Editing a nanobody against the protein-export chaperone SecB

The target is SecB from Pseudomonadota: MNIRLVGYRVMNTVFNASIPILDTLSNISNMEMNEYSNSMNFDVVYPEHRPKDFFVLFNINLMEKDKMEEDSEGLFSIKFLSHFECDQDIDDKFKKSDFPIVNAPAIAYPFVRAFVNNYFINAGYEPVLLPTYNFVKFKDKHRK

The starting nanobody, numbered sequentially rather than by an antibody scheme: EVQLVESGGGLVQAGGSLRLSCVASGITLRNNLLAWYRQPPGNERDWVATIYEDMLAYADSVKGRFTVSRDNAKNTLYLQMNSLEPEDTATYYCWDWINDIWGQGTLVTVSS

Modelled complex:
């Protein structure tokens, strides 16, 4: 059984530059995702009328406001939709496997990292490298 | 101000039907990823259904009984609930994934 990434789209991004940003940005790449005030979550969605398709929906937040000074907003967020196609119809065996919660997000995540890195460069800042994420190590967190 | 407001909840007998509405203001539901969740009394919030463009997805527990739809002209998300069971008793929430906004919820009670 093979999966391939057939497309992706950034659905939303928010950047709030009202906090001291240079020291904050330089520290992000030295952290694991889901440490300090950074978070990454994803959900898997299976369309009813597309038996070979599924979506991995990323929600990534950097410097979430609930972990920051009371007067600050969160620094950056992105919602990233990735679309995968399987070479066979998706069944319950596939849904319970590692494909949707390890393989698929591992294929899509580098595109999210590249977007974020280039976003900050293009906005006139130093690059921000999202930490790597070990989808194998954390697969039970995402199993449904 | 961006708001989602659910309505249409109430008391219904098992086997009955109910239609929930979620009206959005301050945002457009067109081209958005939208979902229904429900929180049974004393339990965690469970996913029910998702709509994005022509993608419709449902939890196994509601498949075949519930239908999610959207009216872009009225900026409203719908959940048609048929063949209701006591296990469907919960507060139902609509959710805007893009903006991470929840409604206040509407209570559905299904009596046996």
């Amino acid at each position: 059984m093979n999966i391939r990434l057939v497309g992706y789209r950034v659905m939303n991004t928010v950047f709030n530059a009202s906090i001291p940003i240079l020291d904050t940005l330089s520290n992000i790449s030295n952290m694991e995702m889901n440490e300090y005030s950074n978070s990454m979550n994803f959900d898997v969605v299976y369309p009813e009328h597309r038996p070979k398709d599924f979506f991995v929906l990323f929600n990534i937040n950097l410097m979430e406001k609930d972990k920051m000074e009371e007067d600050s907003e969160g620094l950056f967020s992105i919602k990233f939709l990735s679309h995968f196609e399987c070479d066979q119809d998706i069944d319950d065996k596939f849904k319970k496997s590692d494909f949707p919660i390890v393989n698929a997000p591992a294929i899509a995540y580098p595109f999210v990292r590249a977007f974020v890195n280039n976003y900050f460069i293009n906005a006139g800042y130093e690059p921000v490298l999202l930490p790597t994420y070990n989808f194998v190590k954390f697969k039970d967190k995402h199993r449904k | 101000e961006v708001q989602l407001v659910e309505s249409g909840g109430g008391l219904v007998q098992a086997g009955g039907s109910l239609r929930l509405s979620c009206v959005a203001s301050g945002i457009t539901l067109r081209n958005n990823l939208l979902a229904w969740y429900r929180q049974p009394p004393g339990n965690e919030r469970d996913w029910v259904a998702t709509i994005y463009e022509d993608m419709l997805a449902y939890a196994d527990s509601v498949k075949g009984r519930f239908t999610v739809s959207r009216d872009n002209a009225k900026n409203t998300l719908y959940l048609q609930m048929n063949s209701l069971e006591p296990e469907d008793t919960a507060t139902y929430y609509c959710w805007d994934w893009i903006n991470d906004i929840w409604g206040q919820g509407t209570l559905v009670t299904v009596s046996s």

All structures and binding effects here are model predictions, so experiments might show something different.

How is predicted binding affected by Tyr52Asp, in the binder's CDR2 loop?

Result: Negatively. Tyr52 hydrogen-bonds to the target's Arg9 and packs against its Met11 and Leu81, whereas the variant cannot be placed reliably on the target. Aspartate might seem a natural partner for arginine, but it probably lacks the reach and the ring needed to cover those two hydrophobic neighbours.

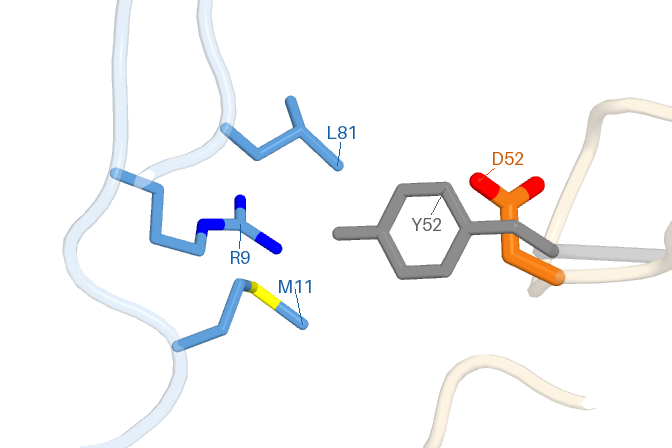
Tyr52Asp laid onto the earlier pose, with the old side chain gray, the new one orange and target Arg9, Met11 and Leu81 blue. Only one of the repeated predictions is pictured each time, with dashes for its possible hydrogen bonds; the description keeps to bonds found in a majority of the models.

May I ask whether Asp100Ile, in the binder's CDR3, is good or bad news for binding?

Result: Bad news, as modelled. Asp100 has no steady contact with the target, yet isoleucine leaves the binding position uncertain. The contacts do not explain the loss.

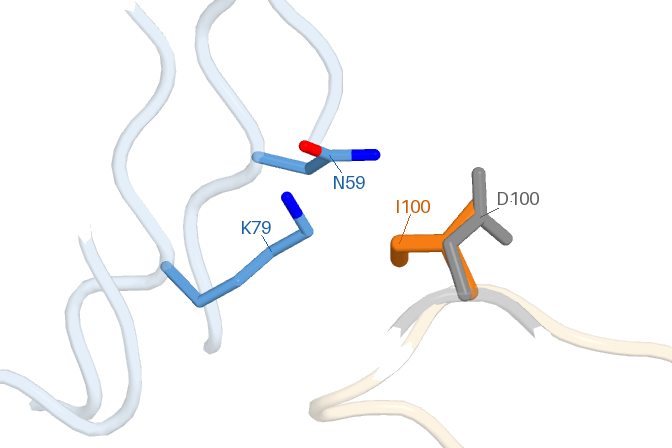
Asp100Ile, with target Asn59 and Lys79.

What happens to binding when the binder's CDR3 carries Trp97Phe?

Result: It is predicted to go down. Trp97 rests against the target's Met11, Leu57 and Lys79, and makes a backbone hydrogen bond to Lys79. Phenylalanine yields no dependable pose, which suggests that a single ring covers too little of this patch of strands.

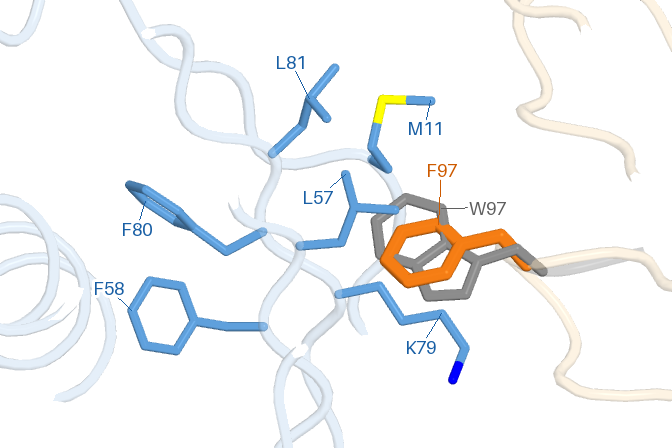
Trp97Phe, with target residues including Met11, Leu57 and Lys79.

A quick check on Leu56Val, in the binder's CDR2: gain, loss or wash?

Result: A predicted wash, so the parent sequence stays. Leu56 forms a backbone-to-backbone hydrogen bond with Glu48, in a target loop. Valine keeps it and adds some packing against Glu48. A main-chain bond needs no particular side chain, which may explain the tolerance.

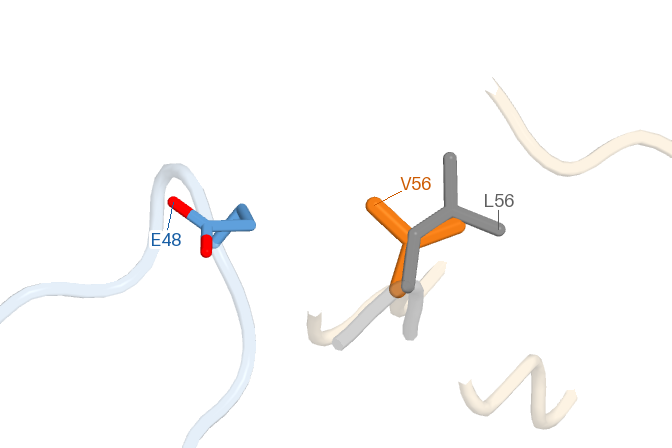
Leu56Val, with target Glu48.

Is Asp100Phe in the binder harmful or helpful?

Result: Harmful, the prediction says. There is no stable contact for Asp100 to lose, but with phenylalanine the complex has no convincing arrangement. An aromatic ring does no more to rescue this position than the branched side chain of isoleucine.

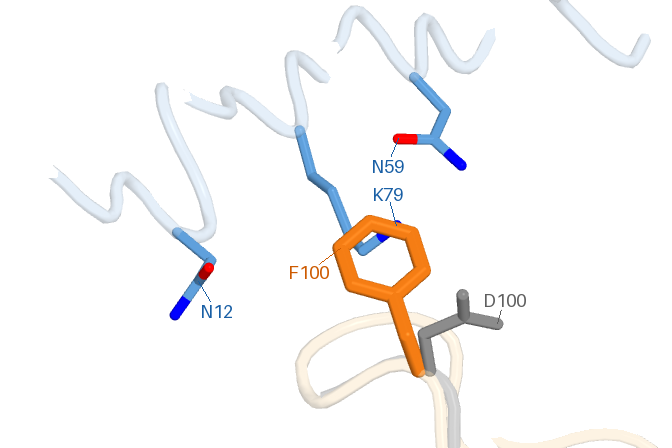
Asp100Phe laid onto the earlier pose, with target Asn12, Asn59 and Lys79.

How does Asn99Leu, in the binder's CDR3, affect predicted binding?

Result: It doesn't, really, and the edit is not kept. Asn99 only grazes the target's Asn12, and leucine brushes both Asn12 and Lys79. Such glancing contacts probably bury too little hydrophobic surface to pay off.

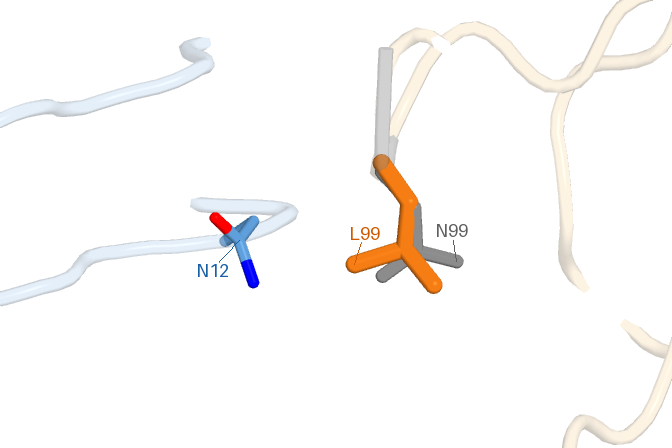
Asn99Leu, with target Asn12.

Would you expect Leu56Tyr in the binder to be good or bad news?

Result: Neither, by prediction, so leucine stays. Tyrosine preserves the main-chain bond to the target's Glu48 and adds packing against Glu48 and His49. There is room for a ring here, but more contact does not automatically make a better design.

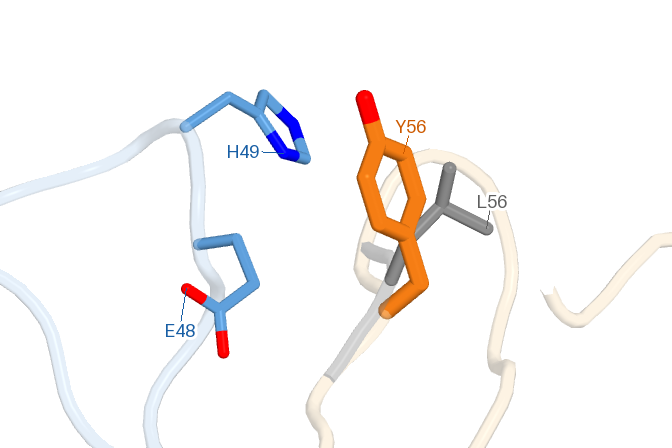
Leu56Tyr, with target Glu48 and His49.

What happens to binding with Asp100Tyr in the binder?

Result: It is expected to fall. Although Asp100 holds nothing firmly on the target, tyrosine also leaves the pose unresolved. Isoleucine, phenylalanine and tyrosine are all bulkier and uncharged, so aspartate's size or charge may matter indirectly, perhaps to the shape of CDR3.

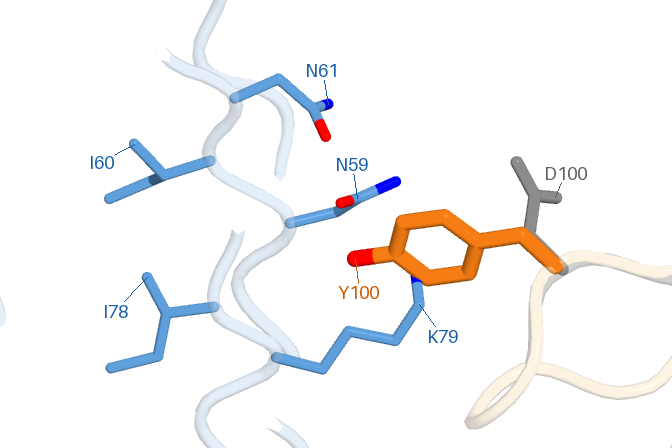
Asp100Tyr laid onto the earlier pose, with target residues including Asn59, Asn61 and Lys79.

Trp97Asp in the binder: gain, loss or wash?

Result: A predicted loss. Tryptophan's fit against the target's Met11, Leu57 and Lys79 gives way to an uncertain placement. Aspartate could in principle pair with the lysine, but a small charged group is probably a poor substitute for a broad nonpolar surface.

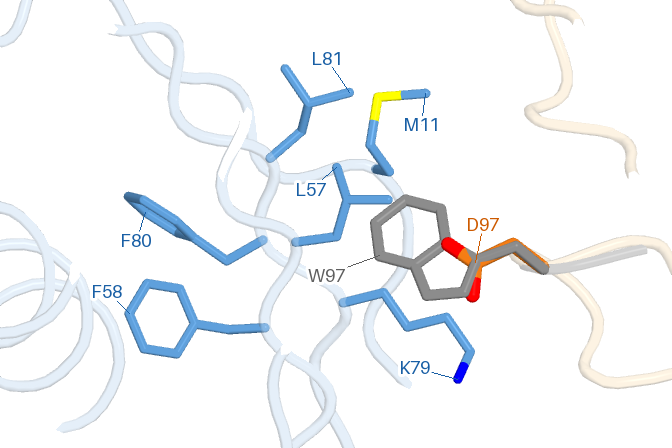
Trp97Asp laid onto the earlier pose, with target residues including Met11, Leu57 and Lys79.

Is Asn32Leu, in the binder's CDR1, harmful or helpful?

Result: Helpful, as computed, and this design becomes the parent sequence. Neither side chain makes lasting contact with the target, and the binder's Ile98 actually loses its packing against the target's Asn12. The contacts offer no reason for the gain, though an effect on the binder's own loops is possible.

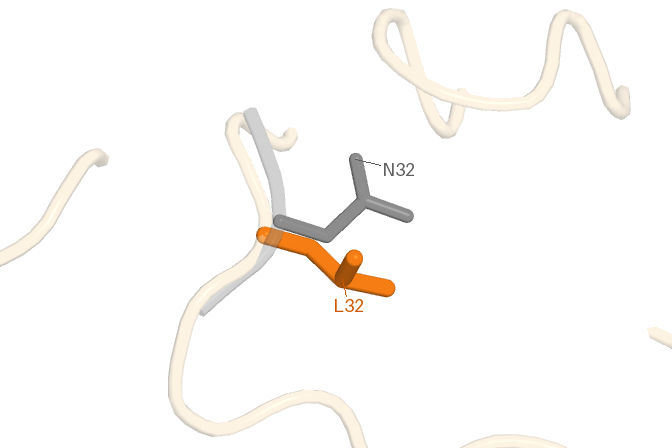
Asn32Leu, with no target residue close enough to be drawn.

How is modelled binding affected by Asn31Gly, next door in the binder?

Result: Hardly at all, so Asn31 remains. The asparagine has no steady target partner, while glycine just skims the target's Met11, and the binder's Ile98 regains its packing on target Asn12. The Asn31 side chain seems to contribute little.

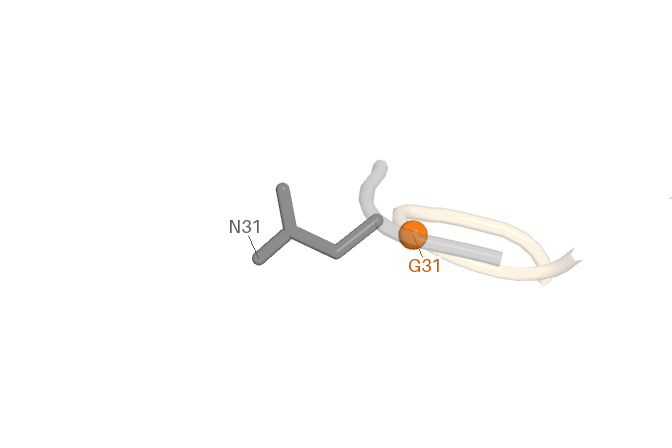
Asn31Gly, with no target residue near enough to appear.

Is Trp97Ser in the binder good or bad news for binding?

Result: Very bad news, according to the prediction. Tiny, polar serine replaces the rings lying against the target's Met11, Leu57 and Lys79, and no trustworthy pose emerges. Together with phenylalanine and aspartate, it points to a need for tryptophan's full size and shape.

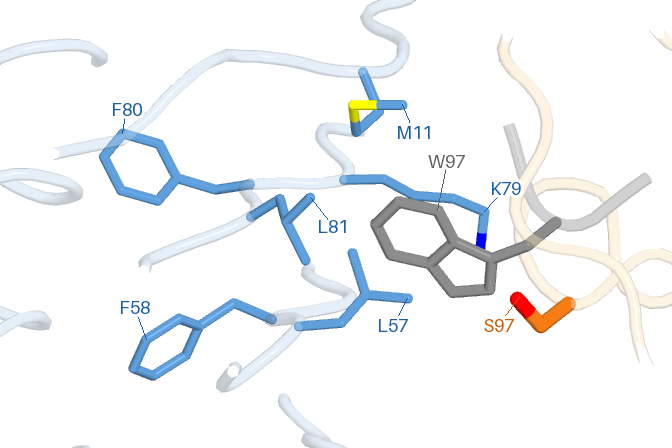
Trp97Ser, with target residues including Met11, Leu57 and Lys79.

What happens to binding when the binder takes Leu56Ile?

Result: It is predicted to go up, and the edit joins Asn32Leu in the parent sequence. Isoleucine makes the same backbone hydrogen bond to the target's Glu48 and adds nothing, so the contacts leave the gain unexplained. Branching near the backbone cannot be the whole answer, since valine shares it and was neutral in the earlier parent sequence.

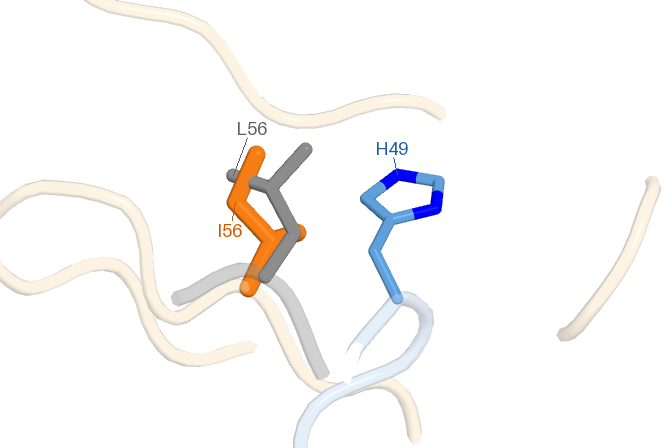
Leu56Ile, with target His49.

A quick check on Asn99Ser in the binder: gain, loss or wash?

Result: A large predicted loss. Asn99 lightly touches the target's Asn12, and the shorter serine has no consistent contact. So faint a touch hardly accounts for the drop, and asparagine may instead be supporting the conformation of CDR3.

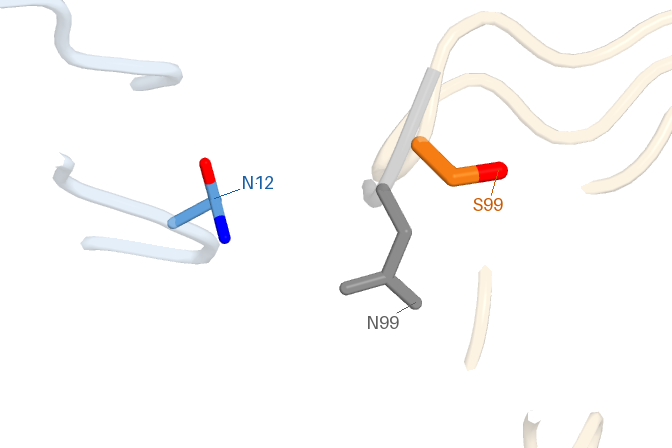
Asn99Ser, with target Asn12.

Is Asn99Leu harmful or helpful now that the binder carries Asn32Leu/Leu56Ile?

Result: Very harmful, as modelled. Leucine grazes the target's Asn12 much as asparagine does, so the contacts give no explanation. The same edit was neutral in the starting sequence, a reminder that a result need not transfer from one parent sequence to another.

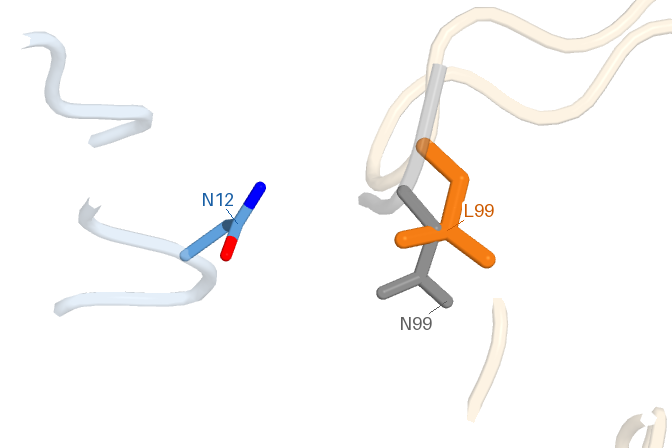
Asn99Leu in the updated parent sequence, with target Asn12.

How is predicted binding affected by Ile98Asn, in the binder's CDR3?

Result: Very positively, and the edit enters the parent sequence. Ile98 simply packs against the target's Met11. Asparagine keeps that packing, hydrogen-bonds to the backbone of Met11 and adds a backbone hydrogen bond to target Asn12. Its amide can both donate and accept hydrogen bonds, which probably lets it engage main-chain groups on this strand that isoleucine can only cover.

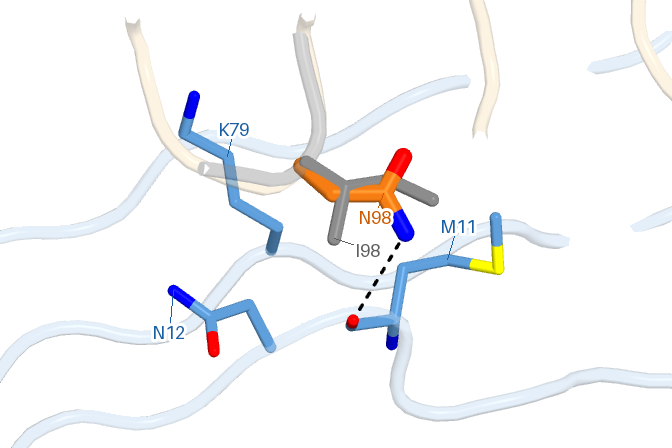
Ile98Asn, with target Met11, Asn12 and Lys79.

May I ask whether Tyr58Trp, in the binder's CDR2, is good or bad news?

Result: Bad news, by prediction. Both rings pack against the target's Glu48, but nearby contacts shift. The binder's Met55 trades target Val45 for Arg50, the binder's Thr50 picks up Val45, and the binder's Asp54 gains a backbone hydrogen bond to target His49. The larger ring may nudge CDR2 into a poorer fit despite these additions.

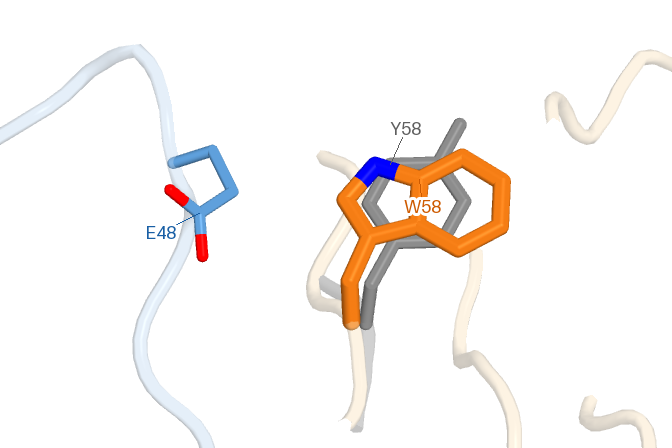
Tyr58Trp, with target Glu48.

What happens to binding with Asn98Ser in the binder?

Result: It is expected to go down, so asparagine stays. Serine still packs against the target's Met11 but loses the hydrogen bonds to Met11 and Asn12, and the binder's Trp97 loses its backbone bond to target Lys79. New contacts from binder Asn99 to target Asn12 and from binder Asp100 to target Lys79 do not compensate. Polarity alone seems insufficient without the amide's reach and geometry.

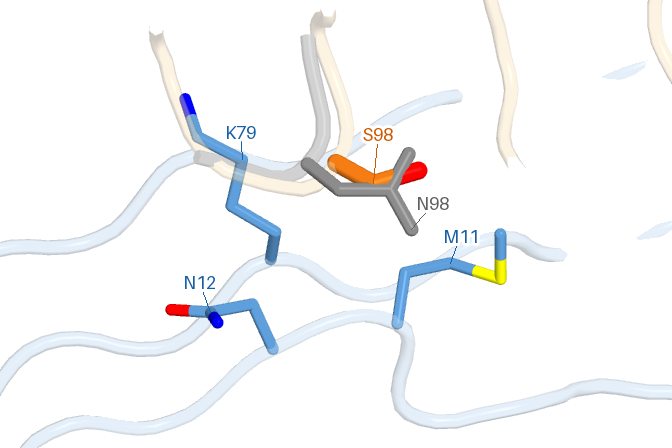
Asn98Ser, with target Met11, Asn12 and Lys79.

The best design overall carries Asn32Leu/Leu56Ile/Ile98Asn. It is predicted to bind far better than the starting nanobody, with a confidently modelled interface.

Its sequence is: EVQLVESGGGLVQAGGSLRLSCVASGITLRNLLLAWYRQPPGNERDWVATIYEDMIAYADSVKGRFTVSRDNAKNTLYLQMNSLEPEDTATYYCWDWNNDIWGQGTLVTVSS

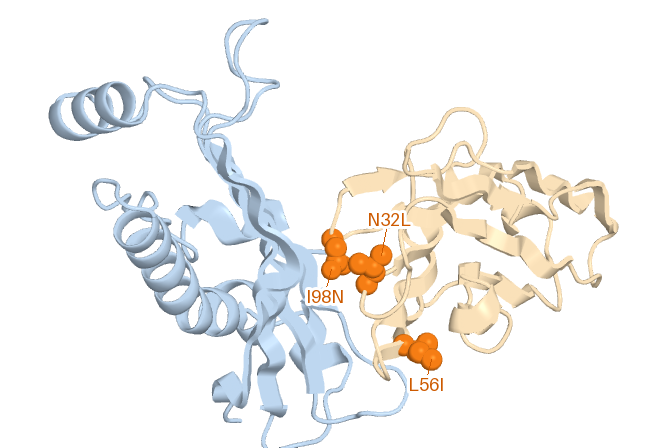
The final complex, with the target pale blue, the binder pale orange and the side chains that differ from the start as orange spheres.

So what does SecB want from a binder? On its strands, the predictions favor large aromatics: the binder's Trp97 over target Met11, Leu57 and Lys79, and the binder's Tyr52 against target Arg9, Met11 and Leu81. Beside them they favor an amide, the binder's Asn98, hydrogen-bonding to target Met11 and Asn12.

At the target's Glu48 loop, they favor a main-chain bond from binder position 56, with isoleucine the preferred side chain, and tyrosine over tryptophan at binder position 58. The modelled interface also includes salt bridges from the binder's Glu53 and Asp54 to target Arg9 and Arg50, and hydrophobic packing from the binder's Leu33 and Met55, though no edit tests these four.

Where there is little or no direct contact, the predictions favor the binder's Leu32, Asn99 and Asp100, for reasons the contacts do not reveal. They argue against shrinking the binder's Trp97 or Tyr52, putting bulky uncharged residues at its position 100, and treating an added contact as proof of improvement.